# A nanobody against a bacterial cupin barrel protein

The target is a Cupin 2 conserved barrel domain-containing protein from bacteria.

Target sequence: MQHSKPAPVFTDNRGSITDILAKVPLDAVTIIRSNKGVVRGNHYHKNTVQWIYLQSGRLKSLTQTGDAPVVAGILEPGDLLLTEALEKHAIIALEDSEFFVFTHGPRGGDGYEDDTYPLEIPLEAVEIKLQA

Starting nanobody, numbered sequentially like the target: QVQLVESGGGLVQPGGSLRLSCVDSRSIISIYVLNWYRQAPGKERELVAALTRSGKAYYADSVKGRFTISRDNAKNTVYLQMRDLKPEDTAVYYCNLDDSKRDISTPWGQGTQVTVSS

Structure prediction before any mutation:
Amino acid sequence: MQHSKPAPVFTDNRGSITDILAKVPLDAVTIIRSNKGVVRGNHYHKNTVQWIYLQSGRLKSLTQTGDAPVVAGILEPGDLLLTEALEKHAIIALEDSEFFVFTHGPRGGDGYEDDTYPLEIPLEAVEIKLQA
Amino acid sequence: QVQLVESGGGLVQPGGSLRLSCVDSRSIISIYVLNWYRQAPGKERELVAALTRSGKAYYADSVKGRFTISRDNAKNTVYLQMRDLKPEDTAVYYCNLDDSKRDISTPWGQGTQVTVSS
Repeated sequence: MQHSKPAPVFTDNRGSITDILAKVPLDAVTIIRSNKGVVRGNHYHKNTVQWIYLQSGRLKSLTQTGDAPVVAGILEPGDLLLTEALEKHAIIALEDSEFFVFTHGPRGGDGYEDDTYPLEIPLEAVEIKLQA
Repeated sequence: QVQLVESGGGLVQPGGSLRLSCVDSRSIISIYVLNWYRQAPGKERELVAALTRSGKAYYADSVKGRFTISRDNAKNTVYLQMRDLKPEDTAVYYCNLDDSKRDISTPWGQGTQVTVSS
């Protein structure tokens, strides 16, 4: 996973311009609103790559590649998170949040669901080491 | 639209038992990962038990051996059987259903209060 905060490419007394993404192929842009406490994800994709840009609120991200330790992150407004293909991920709304998902790969309808593989247990359970 | 109703909370003495229920007659719980959370006053909501689609149960260290999560698919009901209750188990308990394939989790309900007083 990559976690970044895109910086303005131009700023003057009229304002600023920030390129969130450049020179990447995209198939979809989706706006999502999650109420505080909502969990999304707890899955991975074989072909789909996603960038999550937080517009407002606060998110906790959980990611895992293979059997590596779960990586936790906190997204603040303006942050950009890349979730790669095969990367297990979950997004927890710590506050009411609005974010954009930029997608390369199958999106919408059957295409996205056909490339979505649910996890056996939630990543939060792995992170906090719930025991069988 | 999914709506969850938690019940079964109450006031018990230390060492007592309660069985919490969570029902949603509009959902098929067999296709969800099922979770119980709790939130004590002034604390963040914490995950205490999870039940996988395959029926494997997982527990926080603080409750393992005392709590049992289960489901009854015929009744669309998730249970949390709590035994040997301690004052630190005092909290509002919430259930949550998570369909990770459709990227949907259930909204939080009102929860059910469990109070363990010495």

Every structure and every effect on binding described here is computed, and none is measured.

## CDR2 and the base of CDR3

We begin with T52P+D98G, and predicted binding is much weaker than for the starting design. The binder's T52, in CDR2, lies against the target's E120 and hydrogen-bonds to it, while D98, in CDR3, hydrogen-bonds to the target's N42. Proline restricts the backbone, glycine loosens it, and neither has a polar side chain. The variant has no reliable docked position, and we cannot tell which substitution is responsible.

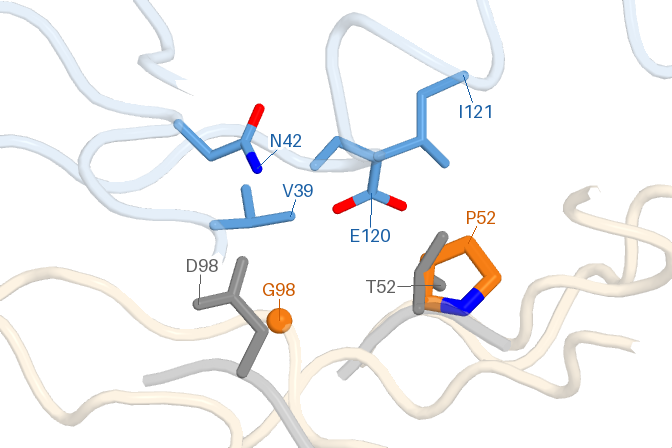
T52P+D98G near the target's V39, N42, E120 and I121, with old side chains in gray, new ones in orange and target residues in blue. Each close-up shows one of several predicted models, with close polar atoms joined by dashes; the discussion ignores those that don't recur across predictions.

Y58V also gives weaker predicted binding. The binder's Y58, in CDR2, spreads its ring across the target's I121, L130, Q131 and A132. With valine there, the complex can no longer be modelled with confidence. Valine is hydrophobic but short, so this patch probably needs a side chain with more reach and surface.

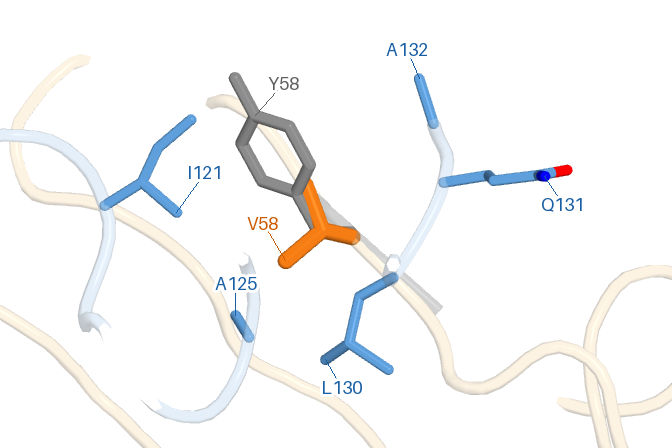
Y58V beside the target's I121, L130, Q131 and A132.

Next door, Y59H leaves predicted binding about the same. This binder position makes a backbone-to-backbone hydrogen bond with the target's Q131, which histidine makes just as tyrosine does. Elsewhere, the bond from the binder's S54 to the target's E120 disappears at no apparent cost. The starting design remains the running best.

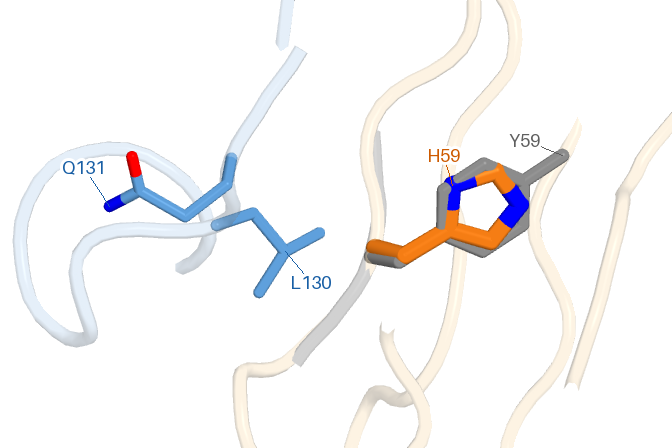
Y59H next to the target's L130 and Q131.

## CDR1, CDR2 and the target's C-terminal stretch

With N35T, predicted binding is stronger, and this variant becomes the running best. Position 35, in the binder's CDR1, only grazes the target's P122, both as asparagine and as threonine, so the contacts do not explain the gain. A compact, less polar side chain may simply sit more comfortably near a proline ring.

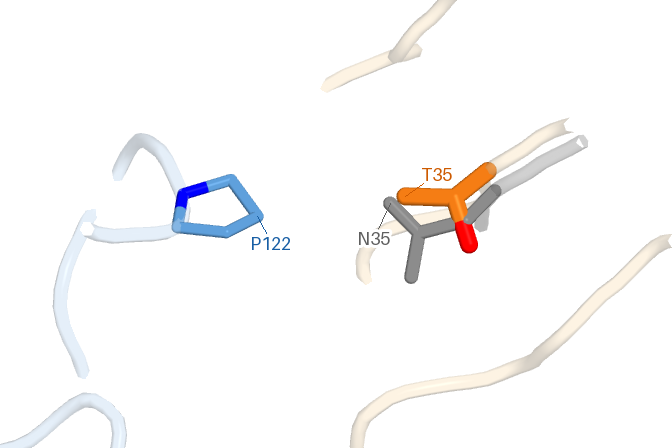
N35T near the target's P122.

On that background we have A50S+T52V, for which predicted binding is much weaker. The binder's A50 just brushes the target's L130, and serine puts a hydroxyl near that hydrophobic residue. Valine keeps the shape of the binder's T52 but cannot hydrogen-bond to the target's E120. Either change could be why no dependable complex emerges, since position 52 again changes together with a partner.

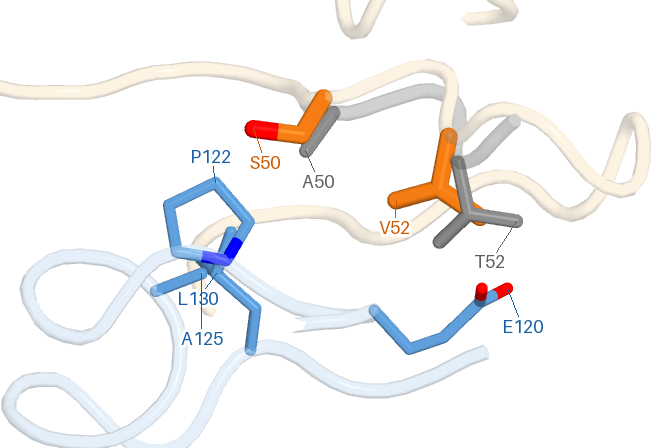
A50S+T52V with the target's E120, P122, A125 and L130.

Y59H returns, now alongside T35, and predicted binding is essentially unchanged. The binder's main chain keeps its hydrogen bond to the target's Q131, as we might expect of a contact that does not use the side chain. The running best keeps its tyrosine.

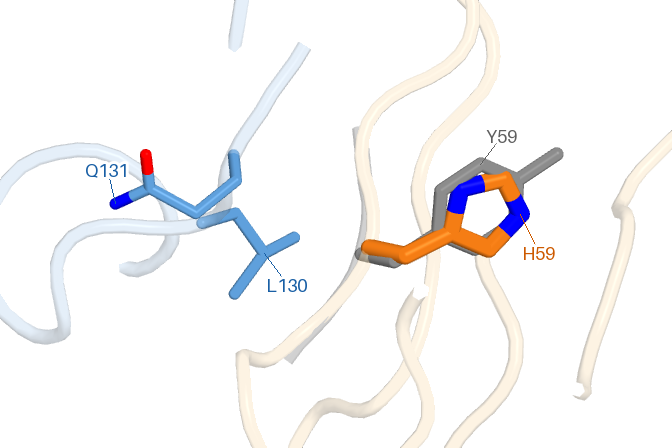
Y59H beside the target's L130 and Q131.

For Y58T+K101H, predicted binding is far weaker. Threonine, like valine, is too short to replace the binder's Y58 ring over the target's I121 and L130. In CDR3, the binder's K101 reaches the backbone of the target's E113 and T116 with hydrogen bonds and rests against P118, a span that histidine would struggle to match. The variant's placement is uncertain. Shortening Y58 is already known to hurt the prediction, but the share due to K101H is unknown.

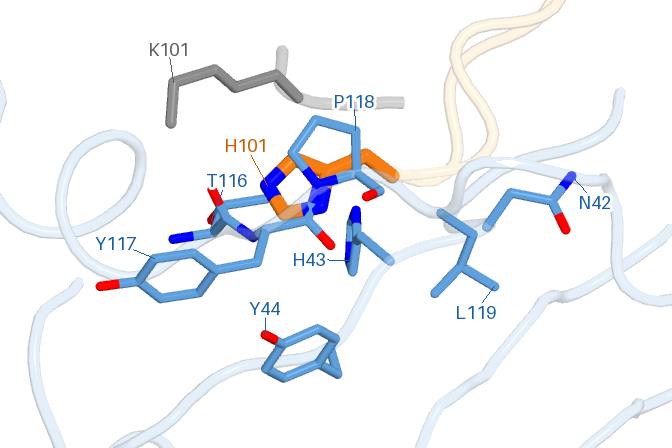
K101H, with the variant laid onto the earlier design's pose, near the target's N42, H43, T116 and P118.

T35I makes predicted binding much weaker. Isoleucine does sit more fully against the target's P122, and the binder's R102 gains a salt bridge to the target's E113. However, the binder's framework residue L47 loses touch with the target's I128. One reading is that the bulkier side chain shifts the binder and disturbs the neighbouring hydrophobic fit. New contacts do not necessarily add up to a better interface.

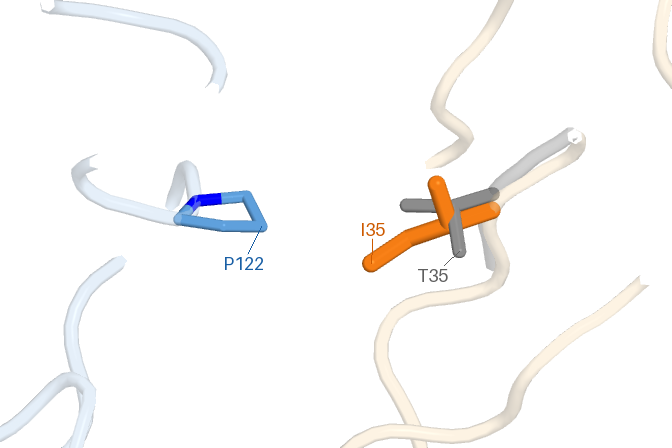
T35I against the target's P122.

Now take S54G+Y59H: predicted binding is stronger, and both substitutions enter the running best. Glycine gives up the hydrogen bond from the binder's S54 to the target's E120 and makes no lasting contact of its own. H59 keeps the backbone bond to the target's Q131, and the binder's R53 settles against the target's P118. Because Y59H alone makes little difference, S54G is the likelier cause, though it may depend on the pairing. Glycine perhaps lets the CDR2 turn relax so that R53 fits better.

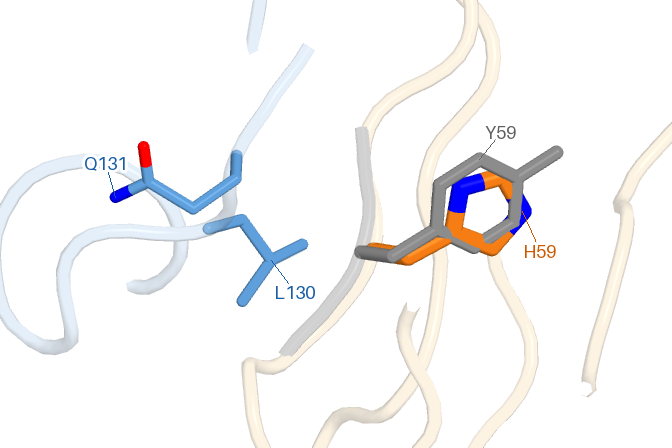
The Y59H substitution with the target's L130 and Q131.

## CDR3, CDR1 and the target's strand and loops

K101L+S105E gives far weaker predicted binding. Both binder positions hydrogen-bond to the target's backbone, K101 at E113 and T116, and S105 at the strand residue V39. Leucine has no amino group to offer, and glutamate brings bulk and negative charge where a small hydroxyl sits. The variant cannot be docked convincingly, and the two effects cannot be separated.

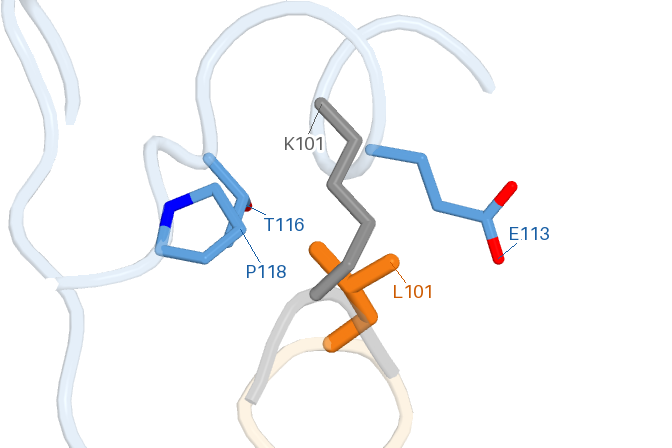
The K101L substitution near the target's E113, T116 and P118.

With V33T+I104L, predicted binding is weaker. In the binder's CDR1, T33 keeps valine's contact with the target's P122 and adds a hydrogen bond to the backbone of E120. In CDR3, I104 lightly touches the target's V38, V39 and R40, whereas leucine makes no consistent contact. The binder's D103 also gains a backbone hydrogen bond to the target's R40. These contacts do not clearly account for the decline, and either substitution may contribute.

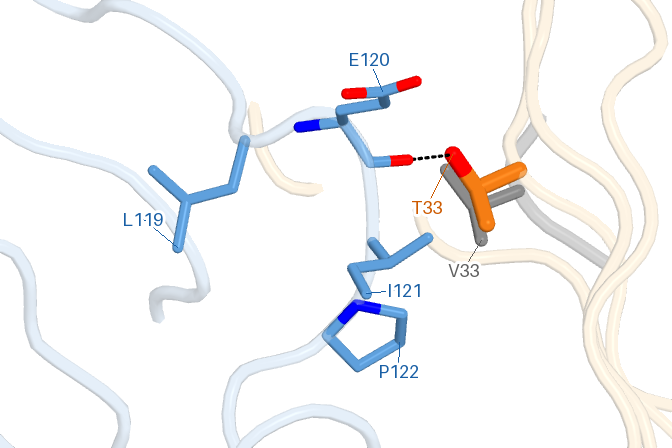
The V33T substitution beside the target's L119, E120, I121 and P122.

S105L on its own also weakens predicted binding. The binder's S105 bonds to the backbone of the target's V39 through both its main chain and its hydroxyl. Leucine loses that pairing and leans on the target's V38 and R40 instead, while the binder's D103 again picks up its backbone bond to R40. A larger side chain probably keeps CDR3 from lying close along this strand.

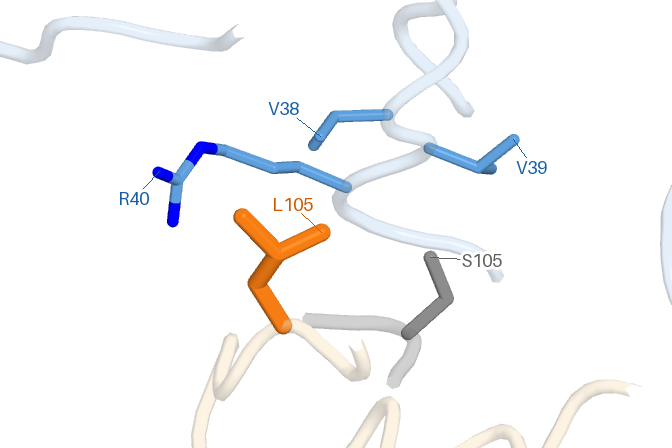
S105L along the target's V38, V39 and R40.

S100Y makes predicted binding stronger and joins the running best. The binder's S100 touches the target's N42 and P118 and hydrogen-bonds to the backbone of N42. Tyrosine gives up that bond but keeps both contacts, retains a main-chain bond to the target's H43, and extends to P122. Aromatic rings sit well against prolines, so bridging these two target loops is a plausible source of the gain.

The surroundings adjust too. The binder's T35 takes over from V33 against the target's P122, and D103 gains the backbone bond to the target's R40. The binder's D98 loses its bond to the target's N42, and the S105 hydroxyl loses its bond to V39, so neither bond appears essential.

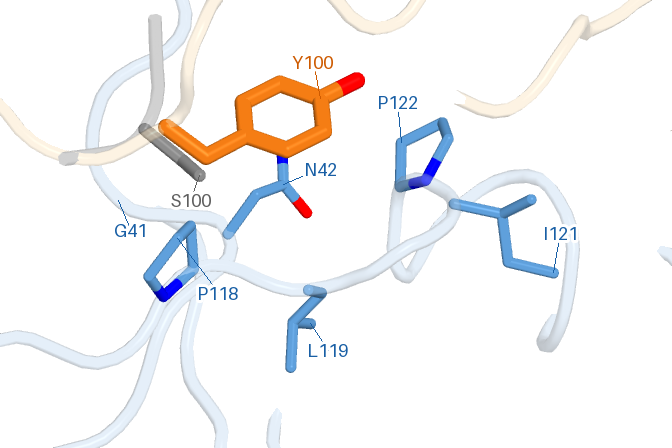
S100Y among the target's N42, P118, I121 and P122.

## The binder's loops around the target's P122

For I29S+T35N, predicted binding is weaker. Position 29 of the binder makes no sustained contact with the target as either residue. At position 35, restoring asparagine reduces threonine's close fit against the target's P122 to a glancing touch. The binder's D103 gains a hydrogen bond to the backbone of the target's G41, which evidently does not compensate.

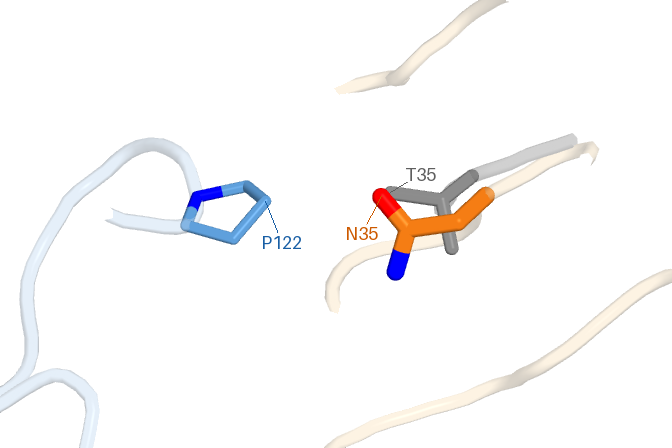
The T35N substitution near the target's P122.

I29S alone leaves predicted binding about where it is, and it is not carried forward. The position stays clear of the target, although the binder's K101 loses its bond to the backbone of the target's T116. This points to T35N as the cause of the previous decline. Threonine seems to suit position 35 because it is less polar than asparagine and less bulky than isoleucine.

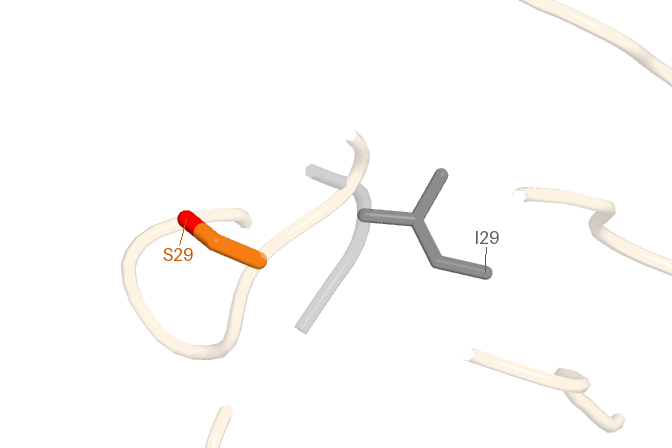
I29S, with no target residue close enough to be drawn.

With Y58Q+Y100Q, predicted binding is much weaker. The binder loses the ring covering the target's I121 and L130, along with the ring spanning N42, P118 and P122. Glutamine has length, but it is flexible and polar and offers little flat surface. No trustworthy complex results, which fits a need for these rings without telling us how much each matters.

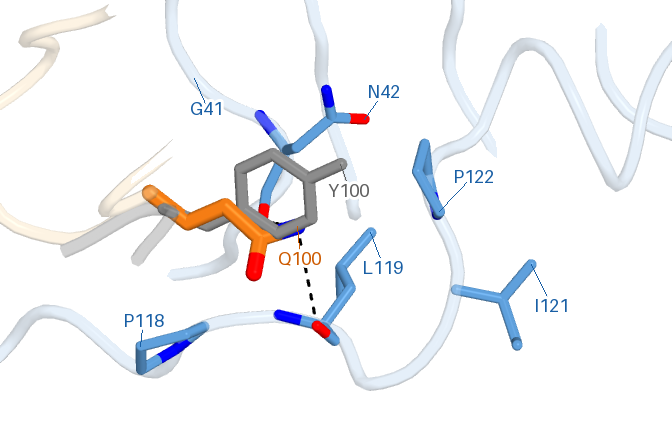
The Y100Q substitution near the target's N42, P118 and P122.

D98E+D99N yields weaker predicted binding, conservative though both substitutions look. The binder's D98 and D99 only skim the target's V39 and P118, respectively, and their replacements make no stable contact. The binder's T35 comes away from the target's P122, while K101 gains contact with P118. The binder's D103 trades its bond with the target's R40 for one with G41. These scattered shifts suggest that one or both aspartates help shape CDR3.

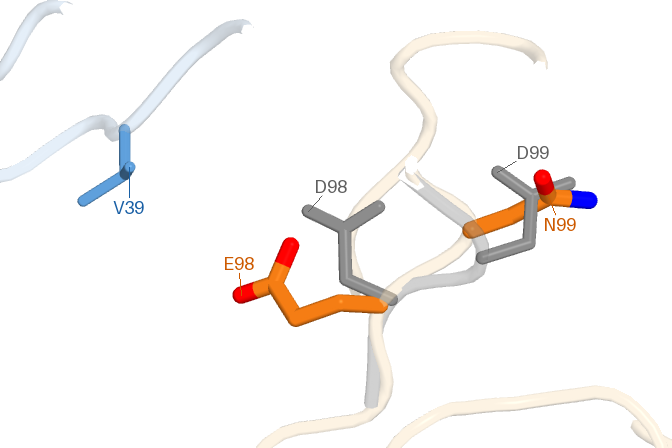
D98E+D99N near the target's V39.

For R53F+Y58F, predicted binding is far weaker. The binder's R53 lies against the target's P118 and hydrogen-bonds to the backbone of L119, a bond that a phenylalanine side chain cannot make. At binder position 58, phenylalanine keeps the ring that covers the target's I121 and L130 and removes only the hydroxyl. R53F is the more drastic change, but with no credible model of the complex and neither substitution tried alone, we cannot assign the loss.

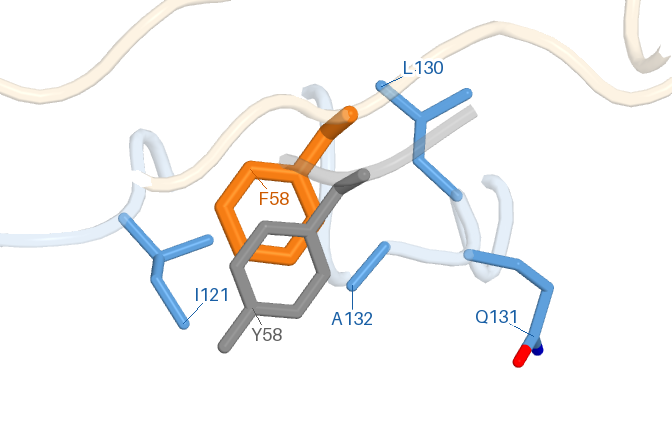
The Y58F substitution beside the target's I121, L130, Q131 and A132.

## The interface as a whole

The best design overall carries N35T+S54G+Y59H+S100Y. Its predicted binding is much stronger than that of the starting nanobody, and its interface is modelled with confidence.

Final sequence: QVQLVESGGGLVQPGGSLRLSCVDSRSIISIYVLTWYRQAPGKERELVAALTRGGKAYHADSVKGRFTISRDNAKNTVYLQMRDLKPEDTAVYYCNLDDYKRDISTPWGQGTQVTVSS

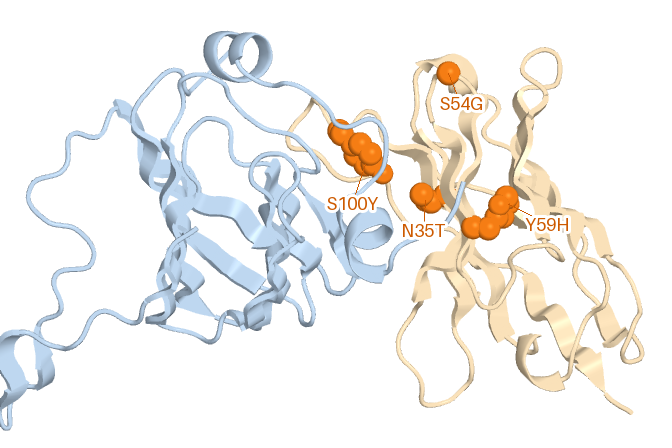
The final complex, with the target in pale blue, the binder in pale orange and the side chains that differ from the start as orange spheres.

So what does this target want? The predictions favor broad side chains over its prolines and hydrophobic patch. The binder's Y100 spans the target's N42, P118 and P122, and Y58 covers I121 and L130 through A132. The binder's framework supports them, with L47 against the target's E124, A125, I128 and L130, Y37 bonding to E124, and W108 bonding to the backbone of G37.

Around these, the predictions favor long, basic side chains. The binder's R53 and K101 reach exposed target backbone at L119 and at E113 and T116, respectively, and R102 forms a salt bridge with E113. Keeping R53, K101 and the T52 beside the target's E120 is prudent, although each is only ever changed in a pair.

Elsewhere on the binder, small residues do best in the predictions: threonine at 35 against the target's P122, serine at 105 along its strand, and probably glycine at 54. Position 59 binds through its backbone and accepts tyrosine or histidine. The changes to avoid are shortening Y58, putting isoleucine or asparagine at 35, putting leucine at 105, and replacing the aspartates at 98 and 99 together. An added hydrogen bond or salt bridge is not enough to improve predicted binding here, and fit appears to matter more.